The target is a helix-turn-helix transcriptional regulator from Bacillus, possibly a single domain of it.

Target sequence: MKRFKVKGCRIKQLLHKNYKTQRQIAEDLGYSVTFINDKANFRTALRLDHAQTFAKYLKCNIEDLYEWEEEGD

Starting nanobody, numbered sequentially along the chain: EVKLVESGGGLVQPGGSLRLSCAASGSGFNLDSMGWYRQTPGKQRDLVADIYSDGSTFYGDSVKGRFTISRDNTKNTVYLQMNSLKPEDTAVYYCYGDLGGGDEYWGQGTQVTVSS

Computed backbone of the complex, before any changes:
């Protein structure tokens, strides 16, 4: 029996790898800079629809936005 | 305005160690996160290490176990201890800071060369 936990967030790193700023993704996608900053610093998790939008913008899959850890019994 | 100043780069033989420092100057505030990225000519910028004000850290896969990031919040300074250096670690290392609210800062870069 296995569950997954989010160990960390890669959004900031993916932005930097693509030479994008938090302000640029906010402007490009119509989000507030505060929303982007909260997600990029892993203060709150992305809802699934936003996660798909971020993944497309960052040229990756949703699963690539986060670091995952499997839990076992 | 926040200004990031790197120091500690240089030439080192394989297997050696270096310690990088980056100090943030400006008004009396703590950066939300600080860290290091590196870039070789013709390559994309890669994460080396990132550290948050609460002490949590992230490392790039190629440096895990060899590099240690730390910060001194009272001085707004981040350090990167680089051990067991390899020729593949040769790059320009950039200090990075995120003040929050979307304000991001980059240093000018410091060269690290691992070769005989």
């Amino acid at each position: 029996m296995k569950r997954f936990k989010v160990k960390g967030c890669r959004i900031k790193q993916l932005l930097h790898k693509n030479y994008k700023t938090q302000r640029q993704i906010a402007e490009d996608l119509g989000y507030s800079v505060t929303f982007i900053n909260d997600k990029a610093n892993f203060r709150t998790a992305l809802r699934l629809d936003h996660a798909q939008t971020f993944a497309k913008y960052l040229k990756c899959n949703i699963e690539d936005l986060y670091e995952w850890e499997e839990e076992g019994d | 305005e926040v200004k990031l100043v790197e120091s500690g780069g240089g030439l080192v033989q394989p297997g050696g160690s270096l310690r990088l420092s980056c100090a943030a100057s400006g008004s009396g505030f703590n950066l939300d996160s600080m860290g290091w990225y590196r870039q070789t000519p013709g390559k994309q910028r890669d994460l080396v290490a990132d550290i948050y004000s609460d002490g949590s850290t992230f490392y790039g896969d190629s440096v895990k176990g060899r590099f240690t990031i730390s910060r001194d919040n009272t001085k707004n300074t981040v350090y990167l201890q680089m051990n067991s250096l390899k020729p593949e670690d040769t790059a320009v290392y950039y200090c990075y800071g995120d003040l929050g609210g979307g304000d991001e800062y980059w240093g000018q870069g410091t060269q690290v060369t691992v070769s005989s």

The structures here are computed, and the effect of each replacement is inferred from a model's assessment of the interface, so nothing has been measured.

## Round 1: Y52L/G100E

We begin with Y52L in the binder's CDR2 and G100E in its CDR3, a pair that is expected to enhance affinity. The model cannot place the starting nanobody reliably, so we have no earlier contacts to compare. Now L52 rests against the target's N41, while E100 only grazes the target's N37. A leucine may fit beside that helix more easily than a bulky tyrosine, but either replacement could be responsible. We keep both, and this design becomes the reference, our best so far.

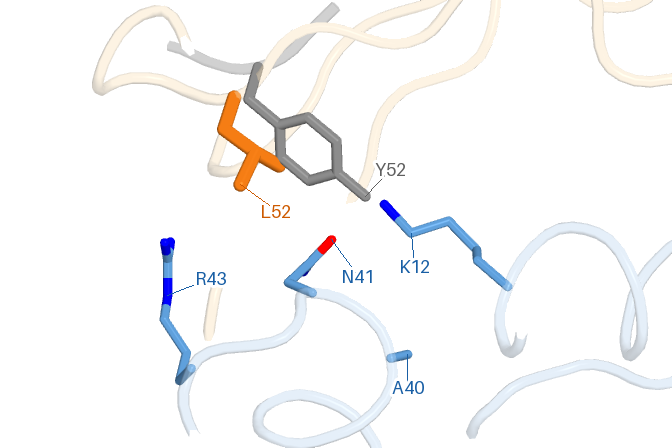
Y52L near target K12, A40, N41 and R43, with the old side chain in gray, the new one in orange and target residues in blue. Each close-up shows one of several predicted models, with close polar atoms joined by dashes; only those that persist from model to model count as bonds in the text.

## Round 2: D50E/L99E/E104S

With D50E in CDR2 and L99E/E104S in CDR3, the design underperforms in silico. In the reference, D50 forms a salt bridge with target K12, and L99 makes a backbone hydrogen bond to target N37. E104 hydrogen bonds to the target's H16 and the backbone of its Q22, while lying against T21 and Q22. The variant has no dependable pose. Serine is probably too short to do all that E104 does, though the other replacements may contribute. The reference stays.

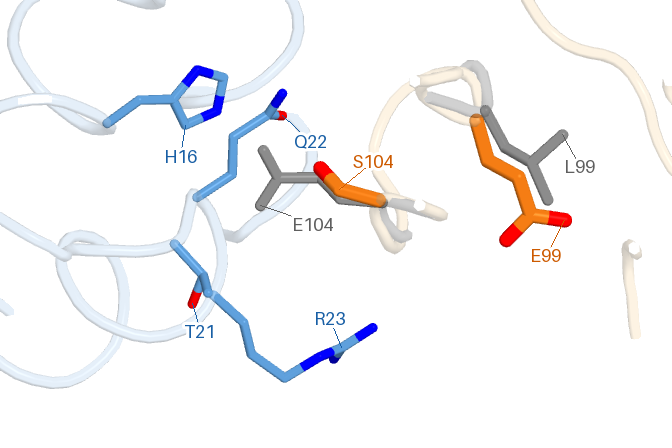
E104S and L99E, laid onto the earlier pose, with target H16, T21, Q22 and R23.

## Round 3: D50E/Y96N/G102W

Here D50E joins two CDR3 replacements, Y96N/G102W, and the design is predicted to bind much more weakly. The reference's Y96 sets its ring against target K12 and H16 and hydrogen bonds to target Q22. Its G102 skims the target's Q22, V33 and N37. Asparagine gives up the aromatic surface, tryptophan may crowd the helices, and a longer acid at 50 could misplace the salt bridge. Without a reliable model of the complex, these remain possibilities, and we keep none of the three.

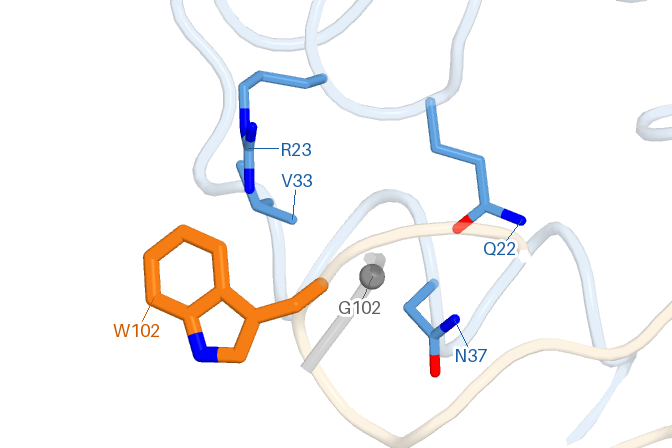
G102W beside target Q22, R23, V33 and N37.

## Round 4: D50S/Y96K

The pair D50S/Y96K is expected to reduce affinity sharply. Both binder positions touch target K12 in the reference. Serine removes a negative charge that pairs with that lysine, and K96 brings a positive charge where a ring used to be. The variant cannot be positioned with confidence, but lost attraction and added repulsion make a plausible explanation. We return to the reference.

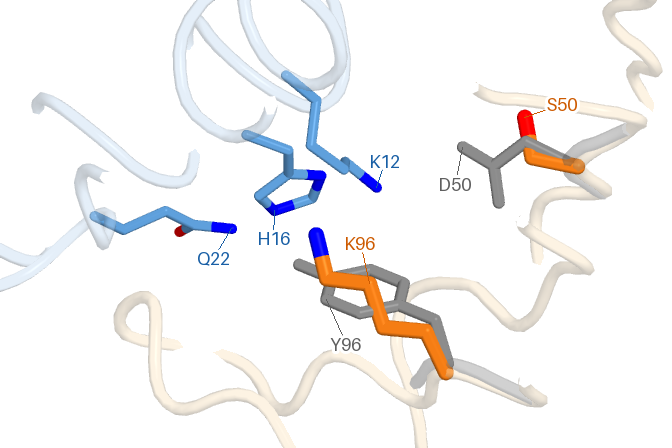
Y96K and D50S, laid onto the earlier pose, with target K12, H16 and Q22.

## Round 5: G101D

G101D, alone in CDR3, leaves predicted affinity essentially unchanged. The glycine just brushes target V33, and the aspartate makes a backbone hydrogen bond to target R23. An acid near an arginine sounds attractive, yet no salt bridge appears. The position seems to tolerate a side chain without profiting from it, so the reference keeps its glycine.

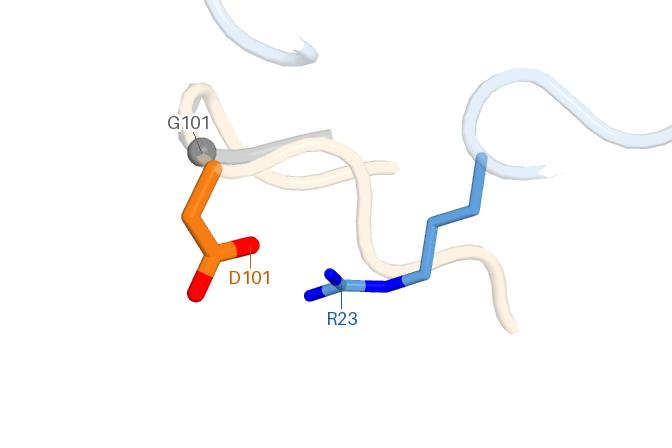
G101D with target R23.

## Round 6: S33T/Y96N/E100Q

Next comes S33T in CDR1, with Y96N/E100Q in CDR3. This combination underperforms in silico by a wide margin, and the model no longer settles on a pose. The reference's S33 hydrogen bonds to target K12. Threonine retains a hydroxyl but adds a methyl group that might disturb the geometry. E100 has little contact to lose, although glutamine does remove its charge. The missing Y96 ring is again a suspect, and the variant is set aside.

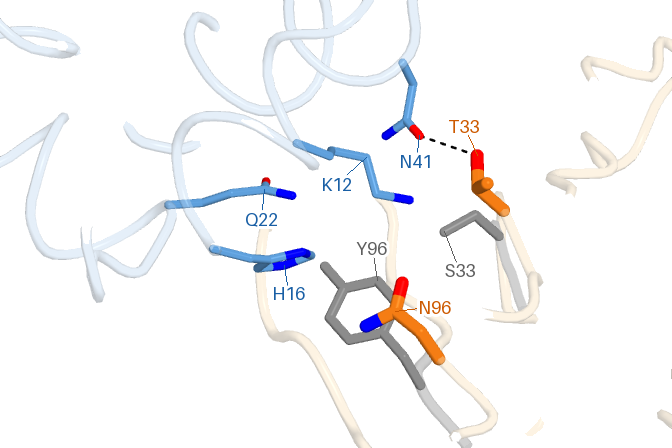
Y96N and S33T with target K12, H16, Q22 and N41.

## Round 7: D32E/Y96N

Combining D32E in CDR1 with Y96N gives a design that is predicted to bind more weakly. In the reference, D32 hydrogen bonds to the target's N41 and forms a salt bridge with R43 in the adjoining target loop. Glutamate preserves the charge but carries it one carbon farther out, which may suit those partners less well. With Y96 also gone and the pose uncertain, we cannot separate the two effects. Neither replacement is kept.

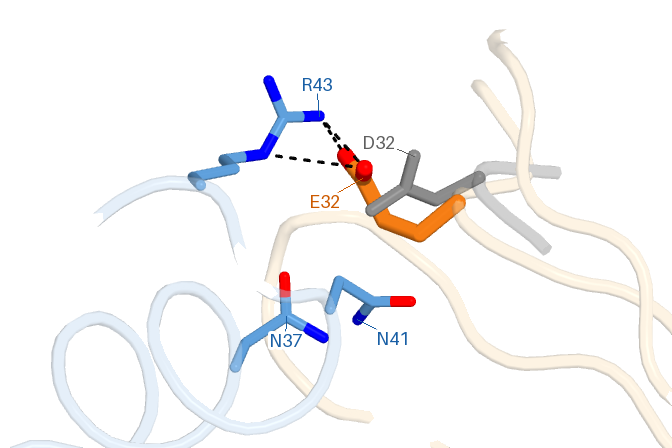
D32E beside target N37, N41 and R43.

## Round 8: D32N/E104M

D32N/E104M is expected to reduce affinity substantially. Each replacement neutralizes a binder acid. Asparagine is about the size of aspartate but cannot form a salt bridge with target R43. Methionine has roughly the reach of glutamate but is a poor hydrogen bond partner for target H16 and Q22. No trustworthy pose emerges, which suggests that size alone is insufficient at one or both positions. The reference stands.

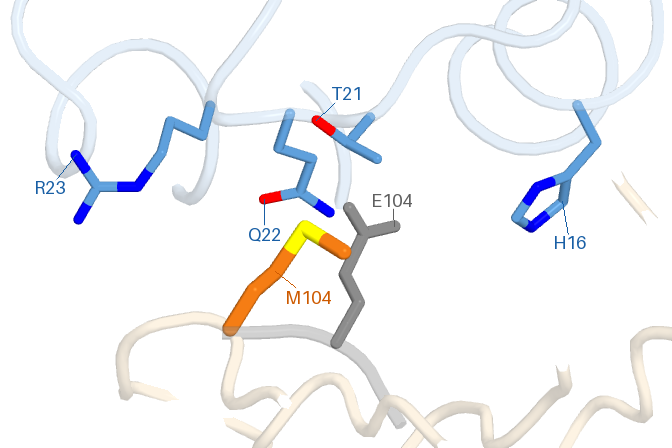
E104M with target H16, T21, Q22 and R23.

## Round 9: D32E/S33Y/D98E

Now take D32E/S33Y in CDR1 together with D98E in CDR3. The result strongly underperforms in silico. The reference's D98 makes a salt bridge with target K12 and hydrogen bonds to target Q22 and N41, so one short side chain links several parts of the site. Every charge is preserved here, yet the model cannot place the variant securely. All three side chains grow, so crowding or altered reach is a reasonable inference. We discard the set.

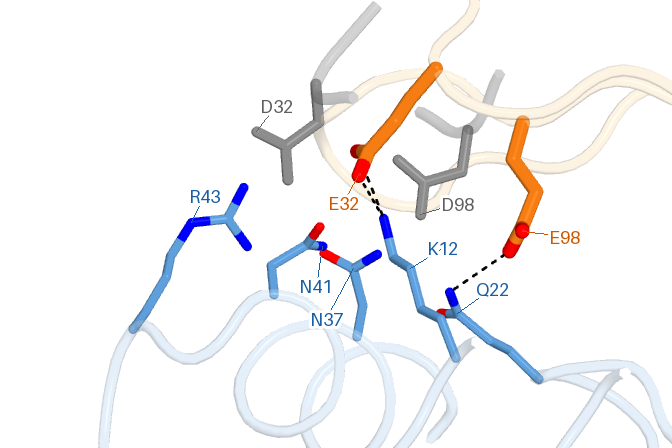
D98E and D32E with target K12, Q22, N37, N41 and R43.

## Round 10: D32Q/D98K

With D32Q/D98K, the nanobody is predicted to bind far more weakly. Glutamine removes the charge facing target R43, and lysine reverses the charge facing target K12. The resulting pose is unreliable, but on chemical grounds we would expect both salt bridges to go, with possible repulsion between the two lysines. Both aspartates stay in the reference.

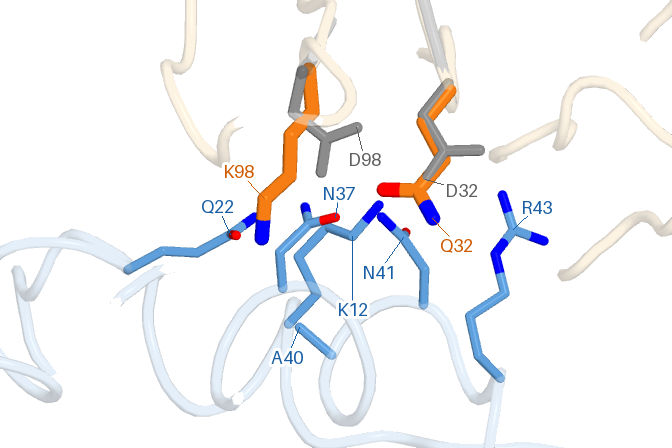
D98K and D32Q, laid onto the earlier pose, with target K12, Q22, N37, A40, N41 and R43.

## Round 11: D54E/L99N/G102A

This round puts D54E in CDR2 and L99N/G102A in CDR3, and the design outperforms the reference in silico by a wide margin. Position 54 only grazes target R43, before and after. N99 has no consistent target contact, giving up the backbone bond that L99 makes to target N37. A102 trades the glycine's glancing contacts for a backbone hydrogen bond to target R23.

Contacts shift elsewhere too. The binder's F58 now lies against target N41, its D61 forms a salt bridge with target R10, and its Y96 hydrogen bonds to target H16 instead of Q22. Binder D32 and D98 both lose their hydrogen bonds to N41. Perhaps CDR3 takes a shape that lets the whole nanobody sit differently, but no single replacement can claim the gain. All three enter the new reference.

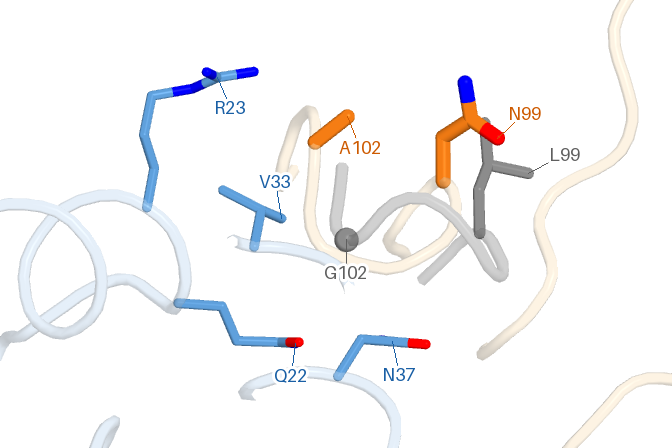
G102A and L99N with target Q22, R23, V33 and N37.

## Round 12: S56R

S56R, a single replacement in CDR2, is expected to enhance affinity. The serine makes no lasting contact with the target, whereas arginine reaches the backbone of target N41 and hydrogen bonds to it. This also brings a positive charge close to target R43. Presumably the new bond outweighs that repulsion, perhaps helped by the binder's acids near R43. Here we can credit one replacement, and R56 joins the reference.

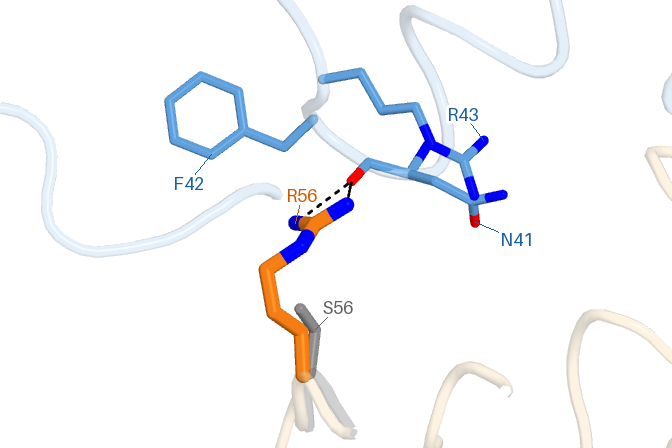
S56R with target N41, F42 and R43.

## Round 13: G101D

We revisit G101D on the updated reference, and predicted affinity stays about level. The glycine's light contacts with target Q22, R23, V33 and N37 give way to a backbone hydrogen bond to R23. Elsewhere, binder R56 gains a bond to the backbone of target F42, and binder Y96 regains contact with target K12 and Q22. In exchange, the framework's Q39 and R45 lose target Y19, and binder F58 leaves target N41. The gains and losses may cancel, and the reference is unchanged.

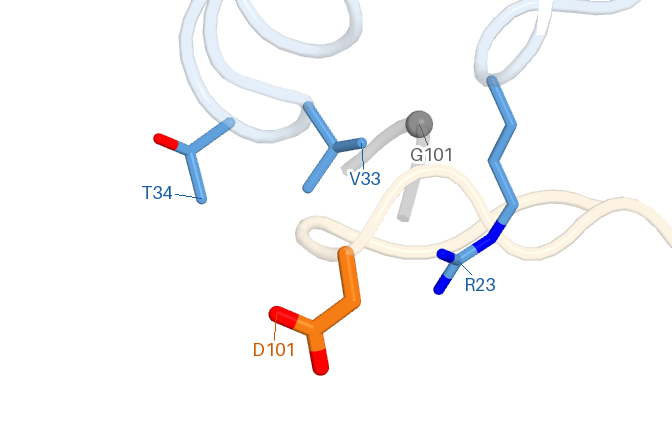
G101D with target R23, V33 and T34, the old binder laid onto the new pose.

## Round 14: T57A/G101D

Adding the CDR2 replacement T57A to G101D yields a design on a par with the reference in silico. Neither threonine nor alanine at 57 engages the target consistently, and D101 repeats its backbone bond to target R23. The binder's L52 picks up target R43, R56 bonds to the backbone of target F42, and F58 moves from target N41 to G8. The framework contacts with target Y19 again disappear. This rearrangement brings no clear benefit, so we leave both replacements out.

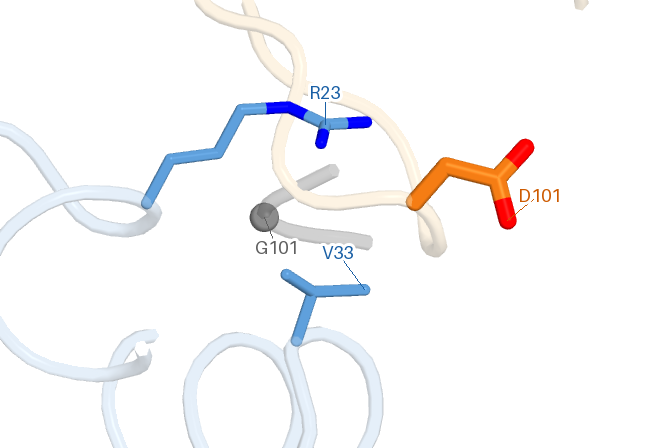
G101D with target R23 and V33, the old binder laid onto the new pose.

## Round 15: S33T/R56L/D98S

The set S33T/R56L/D98S touches all three CDRs and is predicted to bind much more weakly. Leucine cannot supply the side-chain hydrogen bond that R56 makes to the backbone of target N41. Serine at 98 cannot form the salt bridge with target K12, and T33 alters another partner of that lysine. The model finds no convincing pose, so we cannot say which loss matters most. We stay with the reference.

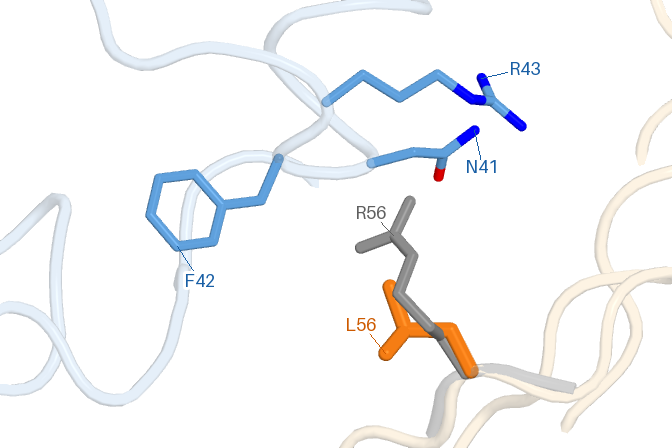
R56L, laid onto the earlier pose, with target N41, F42 and R43.

## Round 16: S33E/Y96N

For S33E/Y96N, the model expects a large reduction in affinity. E33 replaces the serine's hydrogen bond to target K12 with a salt bridge and also rests against target N41. N96, however, loses both the packing and the hydrogen bond that tyrosine makes with target H16. Binder D103 gains a salt bridge with target R23, and R56 a bond to the backbone of target F42. Meanwhile, binder Q39 and R45 lose target Y19, and E104 loses target T21.

So extra salt bridges do not guarantee a better prediction. Every variant lacking Y96 underperforms, which points toward the ring, although it is never replaced alone. Neither replacement goes forward.

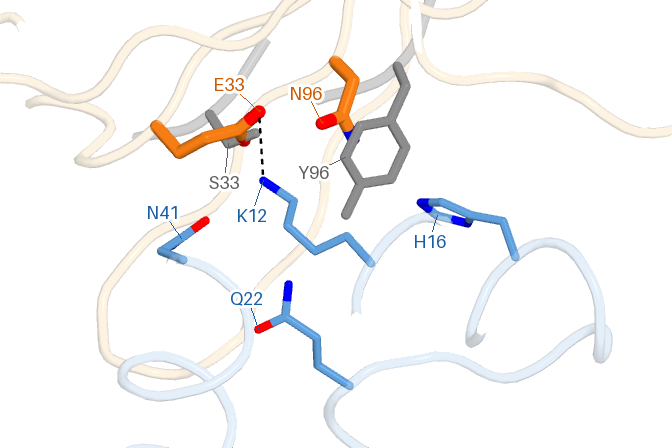
S33E and Y96N with target K12, H16, Q22 and N41.

## Round 17: D103E

D103E in CDR3 makes no appreciable difference to predicted affinity. Both acids make only marginal contact with target R23, so the extra length seems to buy nothing. The reference keeps D103.

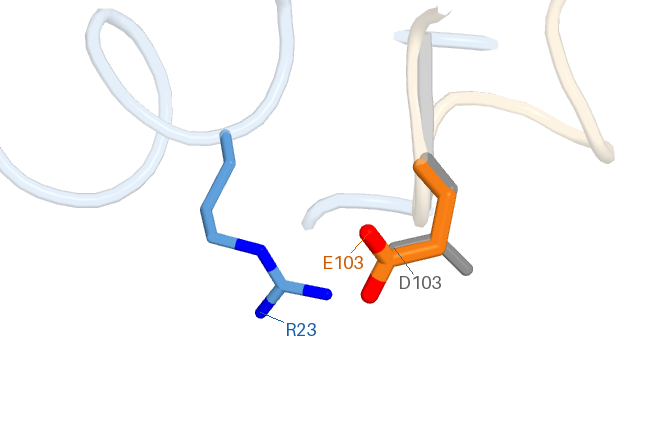
D103E with target R23.

## What the predictions favor

The best design overall comes from round 12 and carries Y52L/D54E/S56R/L99N/G100E/G102A. It far outperforms the starting nanobody in silico, though confidence in its modelled interface is only moderate.

Final sequence: EVKLVESGGGLVQPGGSLRLSCAASGSGFNLDSMGWYRQTPGKQRDLVADILSEGRTFYGDSVKGRFTISRDNTKNTVYLQMNSLKPEDTAVYYCYGDNEGADEYWGQGTQVTVSS

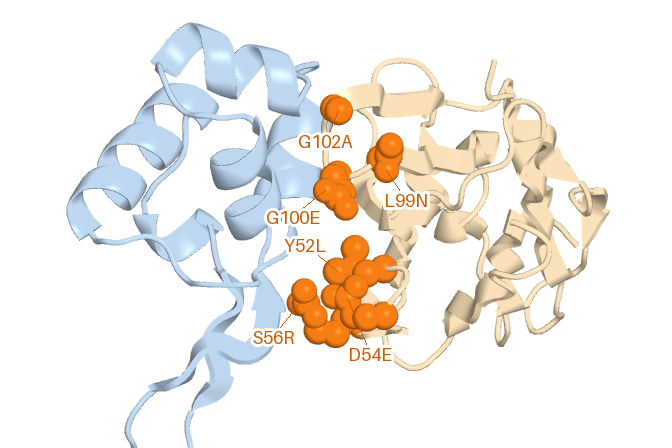
The final complex, with the target in pale blue, the binder in pale orange and side chains that differ from the start as orange spheres.

The predictions favor a binder that surrounds target K12 with short polar side chains: aspartates at 50 and 98 and a serine at 33. At target H16, they favor the aromatic Y96 and the acidic E104, which also reaches target T21 and Q22. Around target N41 and R43, the binder's D32 and E54 form salt bridges with the arginine in the final model, while L52 and F58 cover the asparagine. A long hydrogen bond donor at 56 reaches the N41 backbone, and this is the only gain traced to a single replacement. A small residue at 102 lets the CDR3 backbone meet target R23.

The framework contributes as well, although no round tests it. Binder Y37 and W106 flank target H16, L47 meets Q13, Q44 and D46 engage K17, and Q39 and R45 hold Y19. Binder D61 and K64 pair with target R10 and E67, respectively.

The predictions argue against removing the Y96 ring, placing positive charge beside target K12, adding a bulky ring at 33 or 102, and neutralizing the acids at 32, 50, 98 or 104. Even lengthening the aspartates at 32, 50 and 98 appears only in designs that underperform. These cautions all come from combined replacements, so each is provisional. Positions 57, 101 and 103 tolerate the replacements tried but offer no predicted gain.